# Designing a minibinder against a Gamasina mitochondrial protease subunit

The target is a mitochondrial inner membrane protease subunit from Gamasina, a group of mites. The site combines strands, proline-containing loops and short helical stretches, with nonpolar and charged side chains side by side.

Target sequence: MVRAVLSLMERLGRAVTRTVVFGLQGVAIGYCIFEYGIQTSHCTGPSMEPTIHDGDIIVIEKISAIRNSFKRDDIVVCRSPSEPDSYLCKRLIGLPGDILTSPDIGSQEVPRGRVWLQGDNYNNSHDSKDFGPVPMGLLKGRAIFKLNTWEILR

The binder has 65 residues and meets the site with an N-terminal strand, a loop and two helices.

Starting binder sequence: MEVRDDDPDDERDLILLLEYYKEQIRELERSGGGNEEERRRYERRMREVRRMLRRRRRRKRRRRQ

All structures and binding changes here come from a computational model that evaluates predicted interfaces, not from measurements. Each mutant is made from the current lead, initially the starting design, and compared with it.

## 1. M52F

Does the M52F mutant bind the target more tightly than the current lead does?

No, it is predicted to bind less tightly. M52, in the binder's second helix, rests against target P84 and D85. Phenylalanine keeps only D85, and binder V3 also loses contact with target Y87. A flexible methionine may follow this loop's contour better than a rigid ring. The edit is dropped.

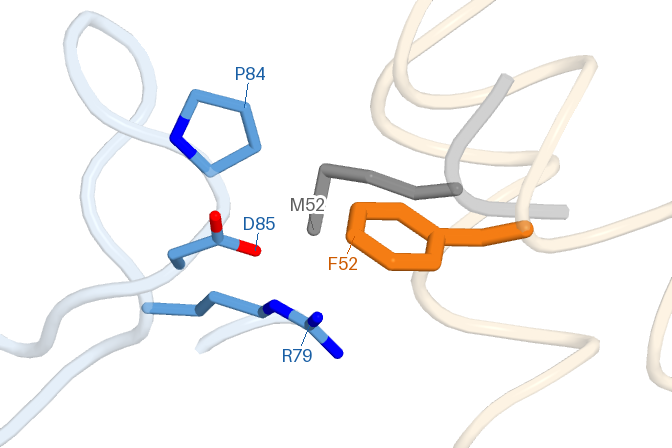
M52F beside target R79, P84 and D85, with the old side chain in gray, the new one in orange and target residues in blue. Throughout, dashed lines are the polar contacts of just the one model drawn; a bond that most other predictions lack is treated as absent in the text.

## 2. E2K

Is the interaction likely to be reinforced by E2K?

No, it is predicted to stay much as it is. E2, in the binder's strand, only grazes the target. Lysine forms a salt bridge with target E83 and pairs its backbone with target T44. Neighboring residues gain contacts too, but binder D7 loses its hydrogen bond to target Y87, and binder L17 leaves target P81. Gains and losses may cancel, and E2 stays.

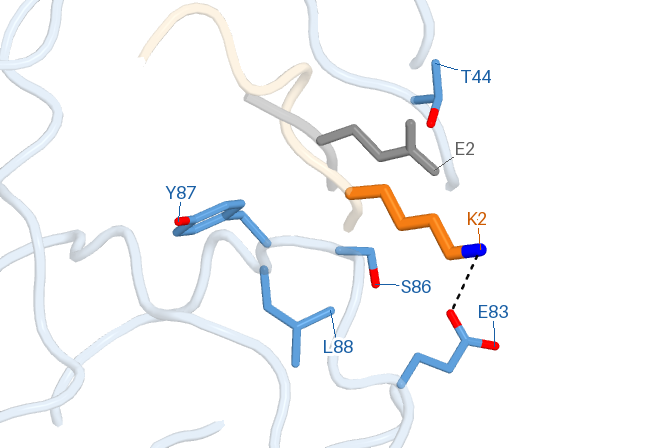
E2K near target T44, E83 and Y87, with the old binder laid onto the new pose.

## 3. L17Y

Is L17Y an upgrade?

No, it is a predicted downgrade. L17, in the binder's first helix, nestles against target P81, P84 and L138. Tyrosine keeps these contacts and hydrogen-bonds to the target backbone at R79 and S80. However, binder Y21 loses its packing against target P81, and binder M52 against target D85. The larger ring may displace its neighbors, and it is not kept.

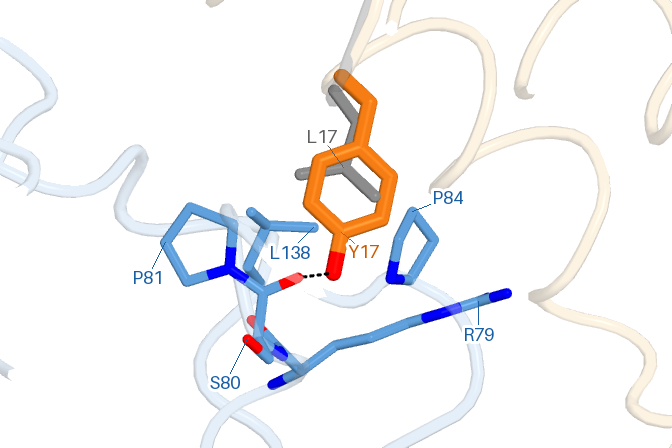
L17Y among target R79, S80, P81, P84 and L138.

## 4. D13Y and Y21F

How would D13Y with Y21F change the interaction?

The model suggests it would hardly change. In the first helix, D13Y trades salt bridges with target R79 and K140 for broader packing that takes in target Y87 and K140. Y21F removes the hydroxyl bonded to the backbone of target P81, while the ring gains target P84. Packing may compensate for the lost polar bonds. Neither edit is carried forward.

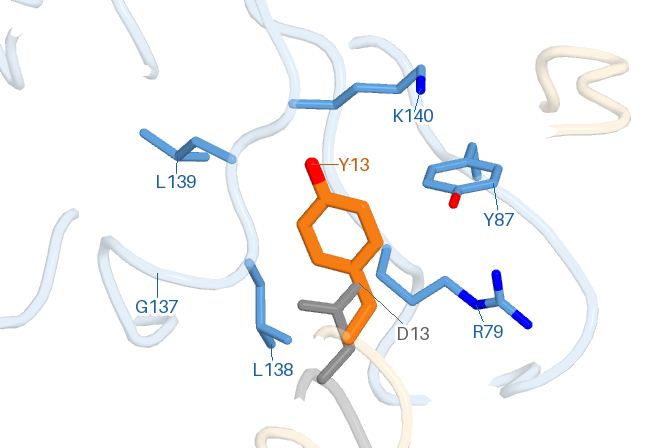
D13Y beside target R79, Y87, L138 and K140.

## 5. Y20I

What is the predicted binding consequence of Y20I?

None. Y20, in the binder's first helix, lies against target P81, R114 and P135 and hydrogen-bonds to the backbone of target F131. The shorter isoleucine reaches only P135. The contacts do not explain why losing so much costs so little. The current lead keeps its tyrosine.

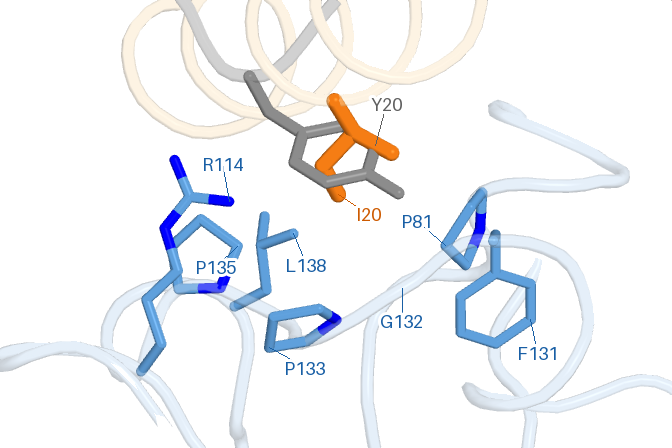
Y20I near target P81, R114, F131 and P135.

## 6. E2D and D7S

Does the mutant carrying E2D and D7S bind more tightly than the current lead?

No, it is modelled to bind about as tightly. In the binder's loop, serine gives up D7's hydrogen bond to target Y87 and its salt bridge with target K140. In the strand, D2 gains a backbone hydrogen bond to target Q39. Either D7's contacts are dispensable or the other edit offsets their loss. Both edits are set aside.

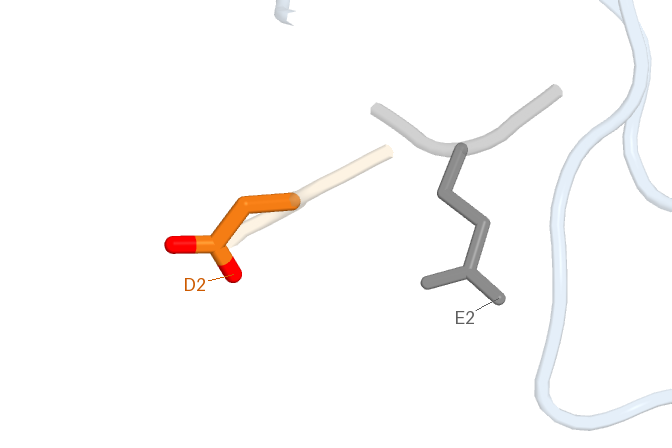
E2D with the old binder laid onto the new pose and no target residue close enough to draw.

## 7. D7S and L17D

Is the interaction likely to be reinforced by D7S with L17D?

No, it is predicted to be severely undermined. The model cannot place this mutant reliably, so its contacts are unknown. D7S was tolerated alongside E2D, which casts suspicion on L17D without isolating it. Aspartate would bring a charge against the nonpolar patch of target P81, P84 and L138, where shedding water should be costly. The pair is discarded.

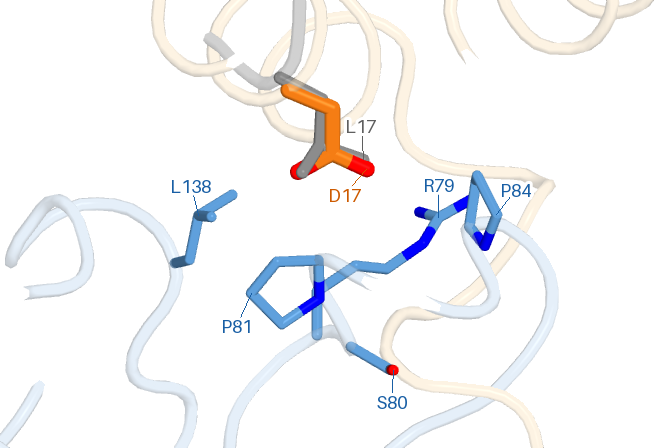
L17D near target P81, P84 and L138, with the mutant laid onto the earlier design's pose.

## 8. E2R

Is E2R an upgrade?

No, the prediction is more of a sidegrade. Like glutamate, arginine only brushes target H42 and Y87. Elsewhere, binder L17 exchanges target P81 for R79, binder D13 gains packing against target K140, and binder D7 loses its bond to target Y87. As with lysine, reversing the charge here seems to matter little, and E2 remains.

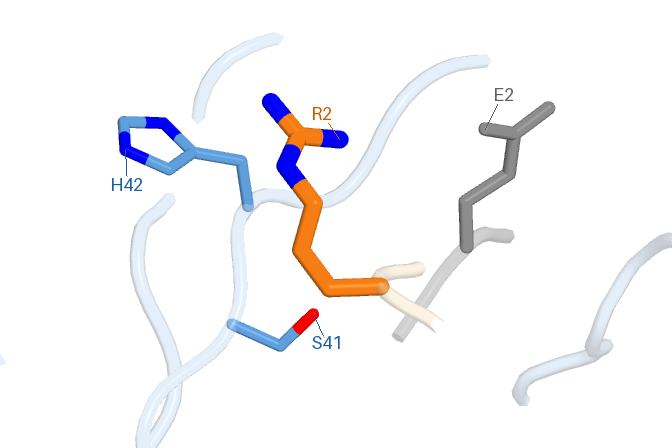
E2R near target S41 and H42, with the old binder laid onto the new pose.

## 9. D10T and L14E

How would D10T with L14E change the interaction?

It is not expected to change it. In the binder's loop, D10T replaces a salt bridge to target R79 with a backbone hydrogen bond. In the first helix, L14E turns a marginal contact into a salt bridge with that same arginine, while binder D13 loses its own. The charge pairing appears simply to move, and neither edit is retained.

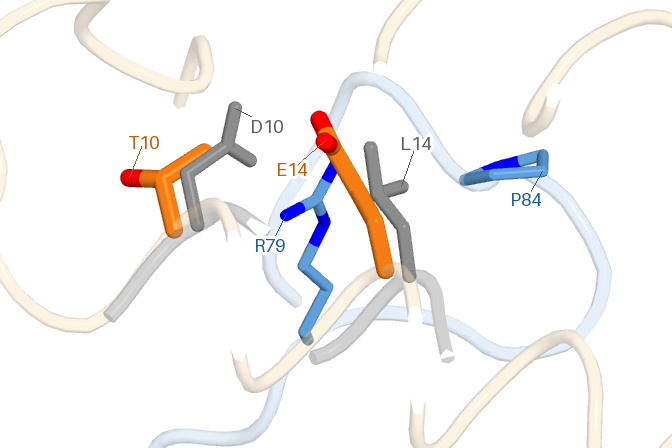
L14E and D10T beside target R79 and P84.

## 10. E2H and Y20F

What verdict describes the predicted binding consequence of E2H with Y20F?

Improvement. Binder H2 only skims target D85 and Y87. Binder F20 keeps the ring's packing against target P81, R114 and P135 but loses the hydrogen bond to target F131. That bond may not have repaid the cost of stripping water from the hydroxyl. Still, the contacts show no clear gain, and neither edit can be credited alone. This mutant becomes the current lead.

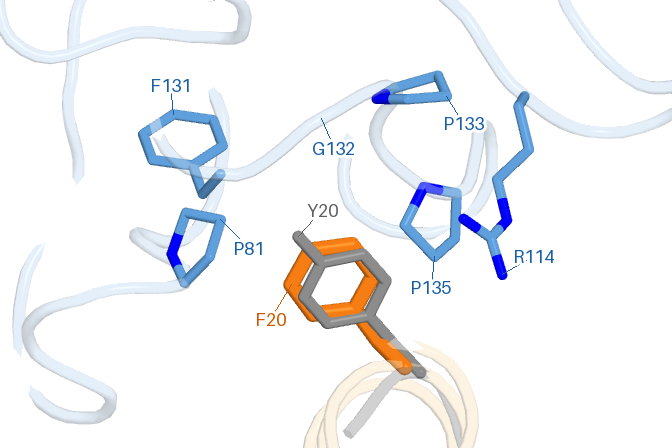
Y20F among target P81, R114, F131 and P135.

## 11. L17M and R45W

Does the mutant with L17M and R45W bind more tightly than the current lead?

No, its computed binding is weaker. Binder M17 reaches target R79 but lets go of target P81, against which binder Y21 also stops packing. In the second helix, R45W gains contact with target F131 but forfeits a hydrogen bond to the backbone of target S82. A looser hold on this loop may outweigh a new hydrogen bond from binder Q24 to target R114. Either edit could be responsible, and both are dropped.

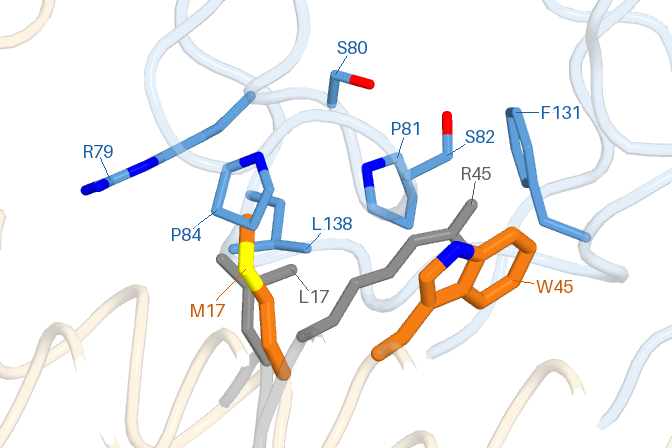
L17M and R45W near target R79, P81, S82, P84 and F131.

## 12. M1L

Is the interaction likely to be reinforced by M1L?

No, the model leaves it about as it is. In the current lead's predicted structure, the binder's first residue makes only glancing contacts, including one with target Y87. Leucine likewise just grazes Y87. Exchanging similar nonpolar side chains at a loosely held end plausibly changes little, so M1 stays.

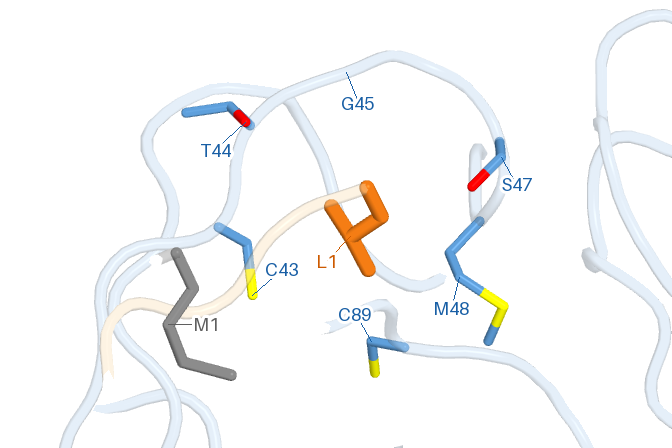
M1L near target C43, M48 and C89, with the old binder laid onto the new pose.

## 13. D13E and F20W

Is D13E with F20W an upgrade?

No, it is a predicted sidegrade. Binder E13 preserves the salt bridges with target R79 and K140 and extends to hydrogen-bond with target Y87. Binder W20 holds target P81 and P135 but loses R114. The pose shifts, settling binder M1 against target C43, S47 and M48 while binder R12 loses its bond to target G137. These trades seem to balance, and neither edit is kept.

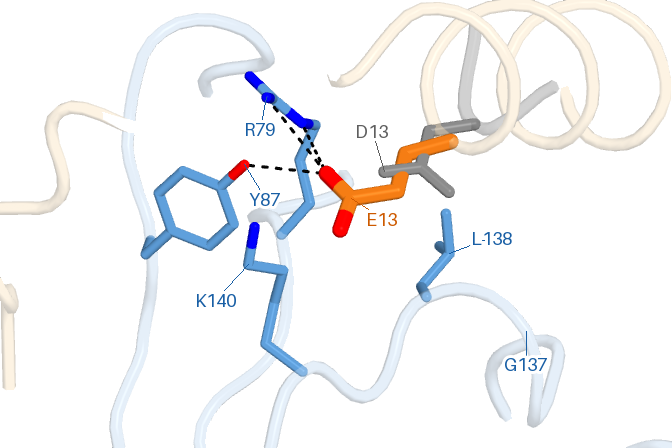
D13E beside target R79, Y87 and K140.

## 14. D13S

How would D13S change the interaction?

The prediction is that it would barely change it. Serine replaces the salt bridges to target R79 and K140 with a hydrogen bond to R79. As the binder shifts, its D10 loses target R79 and its R12 loses target G137, while its M1 again settles against the target. The salt bridges at position 13 thus appear replaceable, though D13 remains.

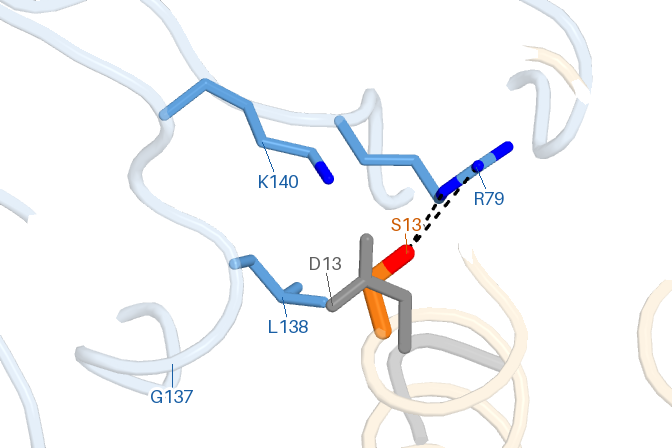
D13S near target R79, L138 and K140.

## 15. R12H and L16A

What effect are R12H and L16A predicted to have on binding?

None. In the first helix, R12H removes a hydrogen bond to the backbone of target G137, but also a positive charge near target K140. L16A keeps contact with G137 but falls short of target L138. The pose shifts, with binder M1 engaging as before and binder D10 losing its salt bridge. Reduced repulsion and the M1 contacts may offset the losses. The current lead stands.

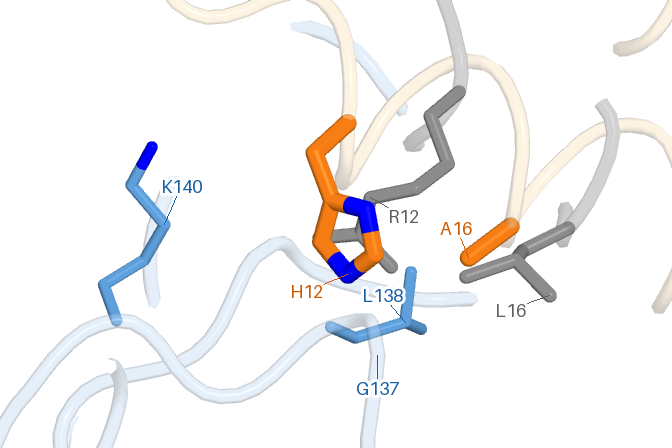
L16A and R12H beside target G137, L138 and K140.

## 16. D5F

Does the D5F mutant bind more tightly than the current lead?

Yes, it is predicted to bind far more tightly. D5, in the binder's loop, has no lasting target contact. Phenylalanine fits among target Q39, I60, K62, V77, Y87 and K140, where aliphatic side chains, a tyrosine ring and lysine stems can shelter it from water.

The pose shifts, engaging binder M1 and separating binder R12 from target K140. Both changes also occur in mutants with no predicted benefit, so burial of the new ring is the likelier cause. This mutant becomes the current lead.

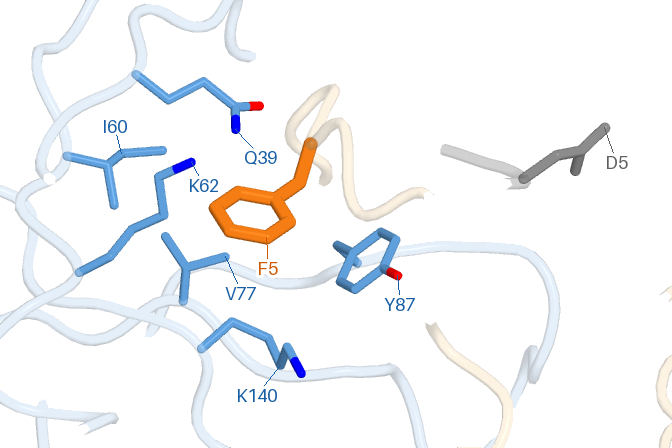
D5F among target Q39, I60, K62, V77, Y87 and K140, with the old binder laid onto the new pose.

## 17. L17Y and R56K

Is the interaction likely to be reinforced by L17Y with R56K?

No, it is predicted to be greatly undermined. Binder Y17 again spreads onto target R79, S80 and P81. In the second helix, R56K withdraws a positive charge from beside target R79, which should be harmless. Elsewhere, binder H2 loses a hydrogen bond to target E83, binder E48 leaves target P84, and binder R12 again approaches target K140. The earlier L17Y result suggests crowding by tyrosine, although a contribution from R56K cannot be excluded. Both edits are rejected.

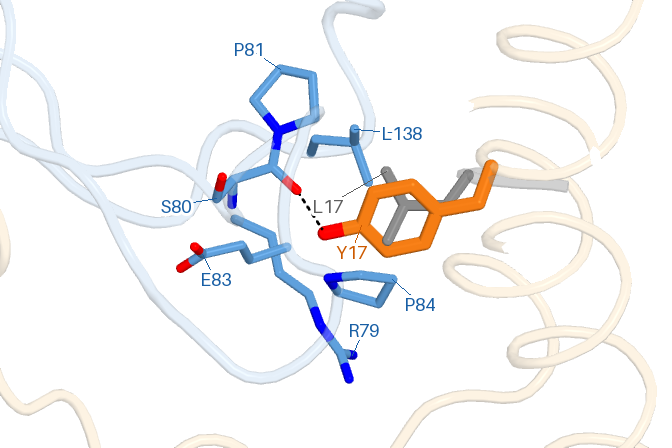
L17Y among target R79, S80, P81, P84 and L138.

## What does this target want from a binder?

The best design overall is mutant 16, which carries E2H, D5F and Y20F. It has a confidently modelled interface and is predicted to bind far better than the starting design.

Final binder sequence: MHVRFDDPDDERDLILLLEFYKEQIRELERSGGGNEEERRRYERRMREVRRMLRRRRRRKRRRRQ

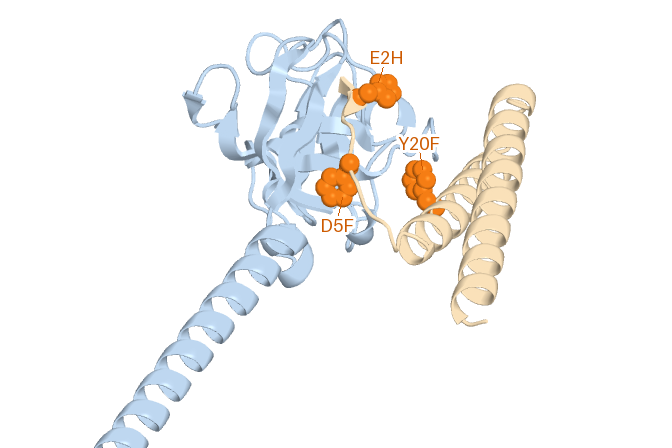
The final complex, with the target in pale blue, the binder in pale orange and side chains that differ from the start as orange spheres.

The predictions most clearly favor phenylalanine at binder position 5, filling the pocket around target I60, V77 and Y87. Just before it, binder residues 1 to 4 pair their backbones with target C89, T44, Y87 and H42, respectively, while binder M1 and V3 supply nonpolar packing. Position 2 tolerated either charge in the starting design.

Along the binder's helices, the predictions favor nonpolar side chains fitted to the target's prolines: leucine at 17 and methionine at 52 against target P84, and phenylalanine at 20 against target P81 and P135. Position 20 is fairly permissive, and phenylalanine's benefit appears only in company with E2H. Binder Y21 and R45 add hydrogen bonds to the target's loop backbone. Acidic binder residues 7, 10 and 13 complement target R79 and K140, though their individual salt bridges seem replaceable.

The predictions disfavor phenylalanine at 52 and, above all, replacing L17: every mutant with tyrosine, methionine or aspartate there fares worse, although only tyrosine is tested alone. On this target, they favor filling an unoccupied nonpolar pocket over enlarging side chains that already fit.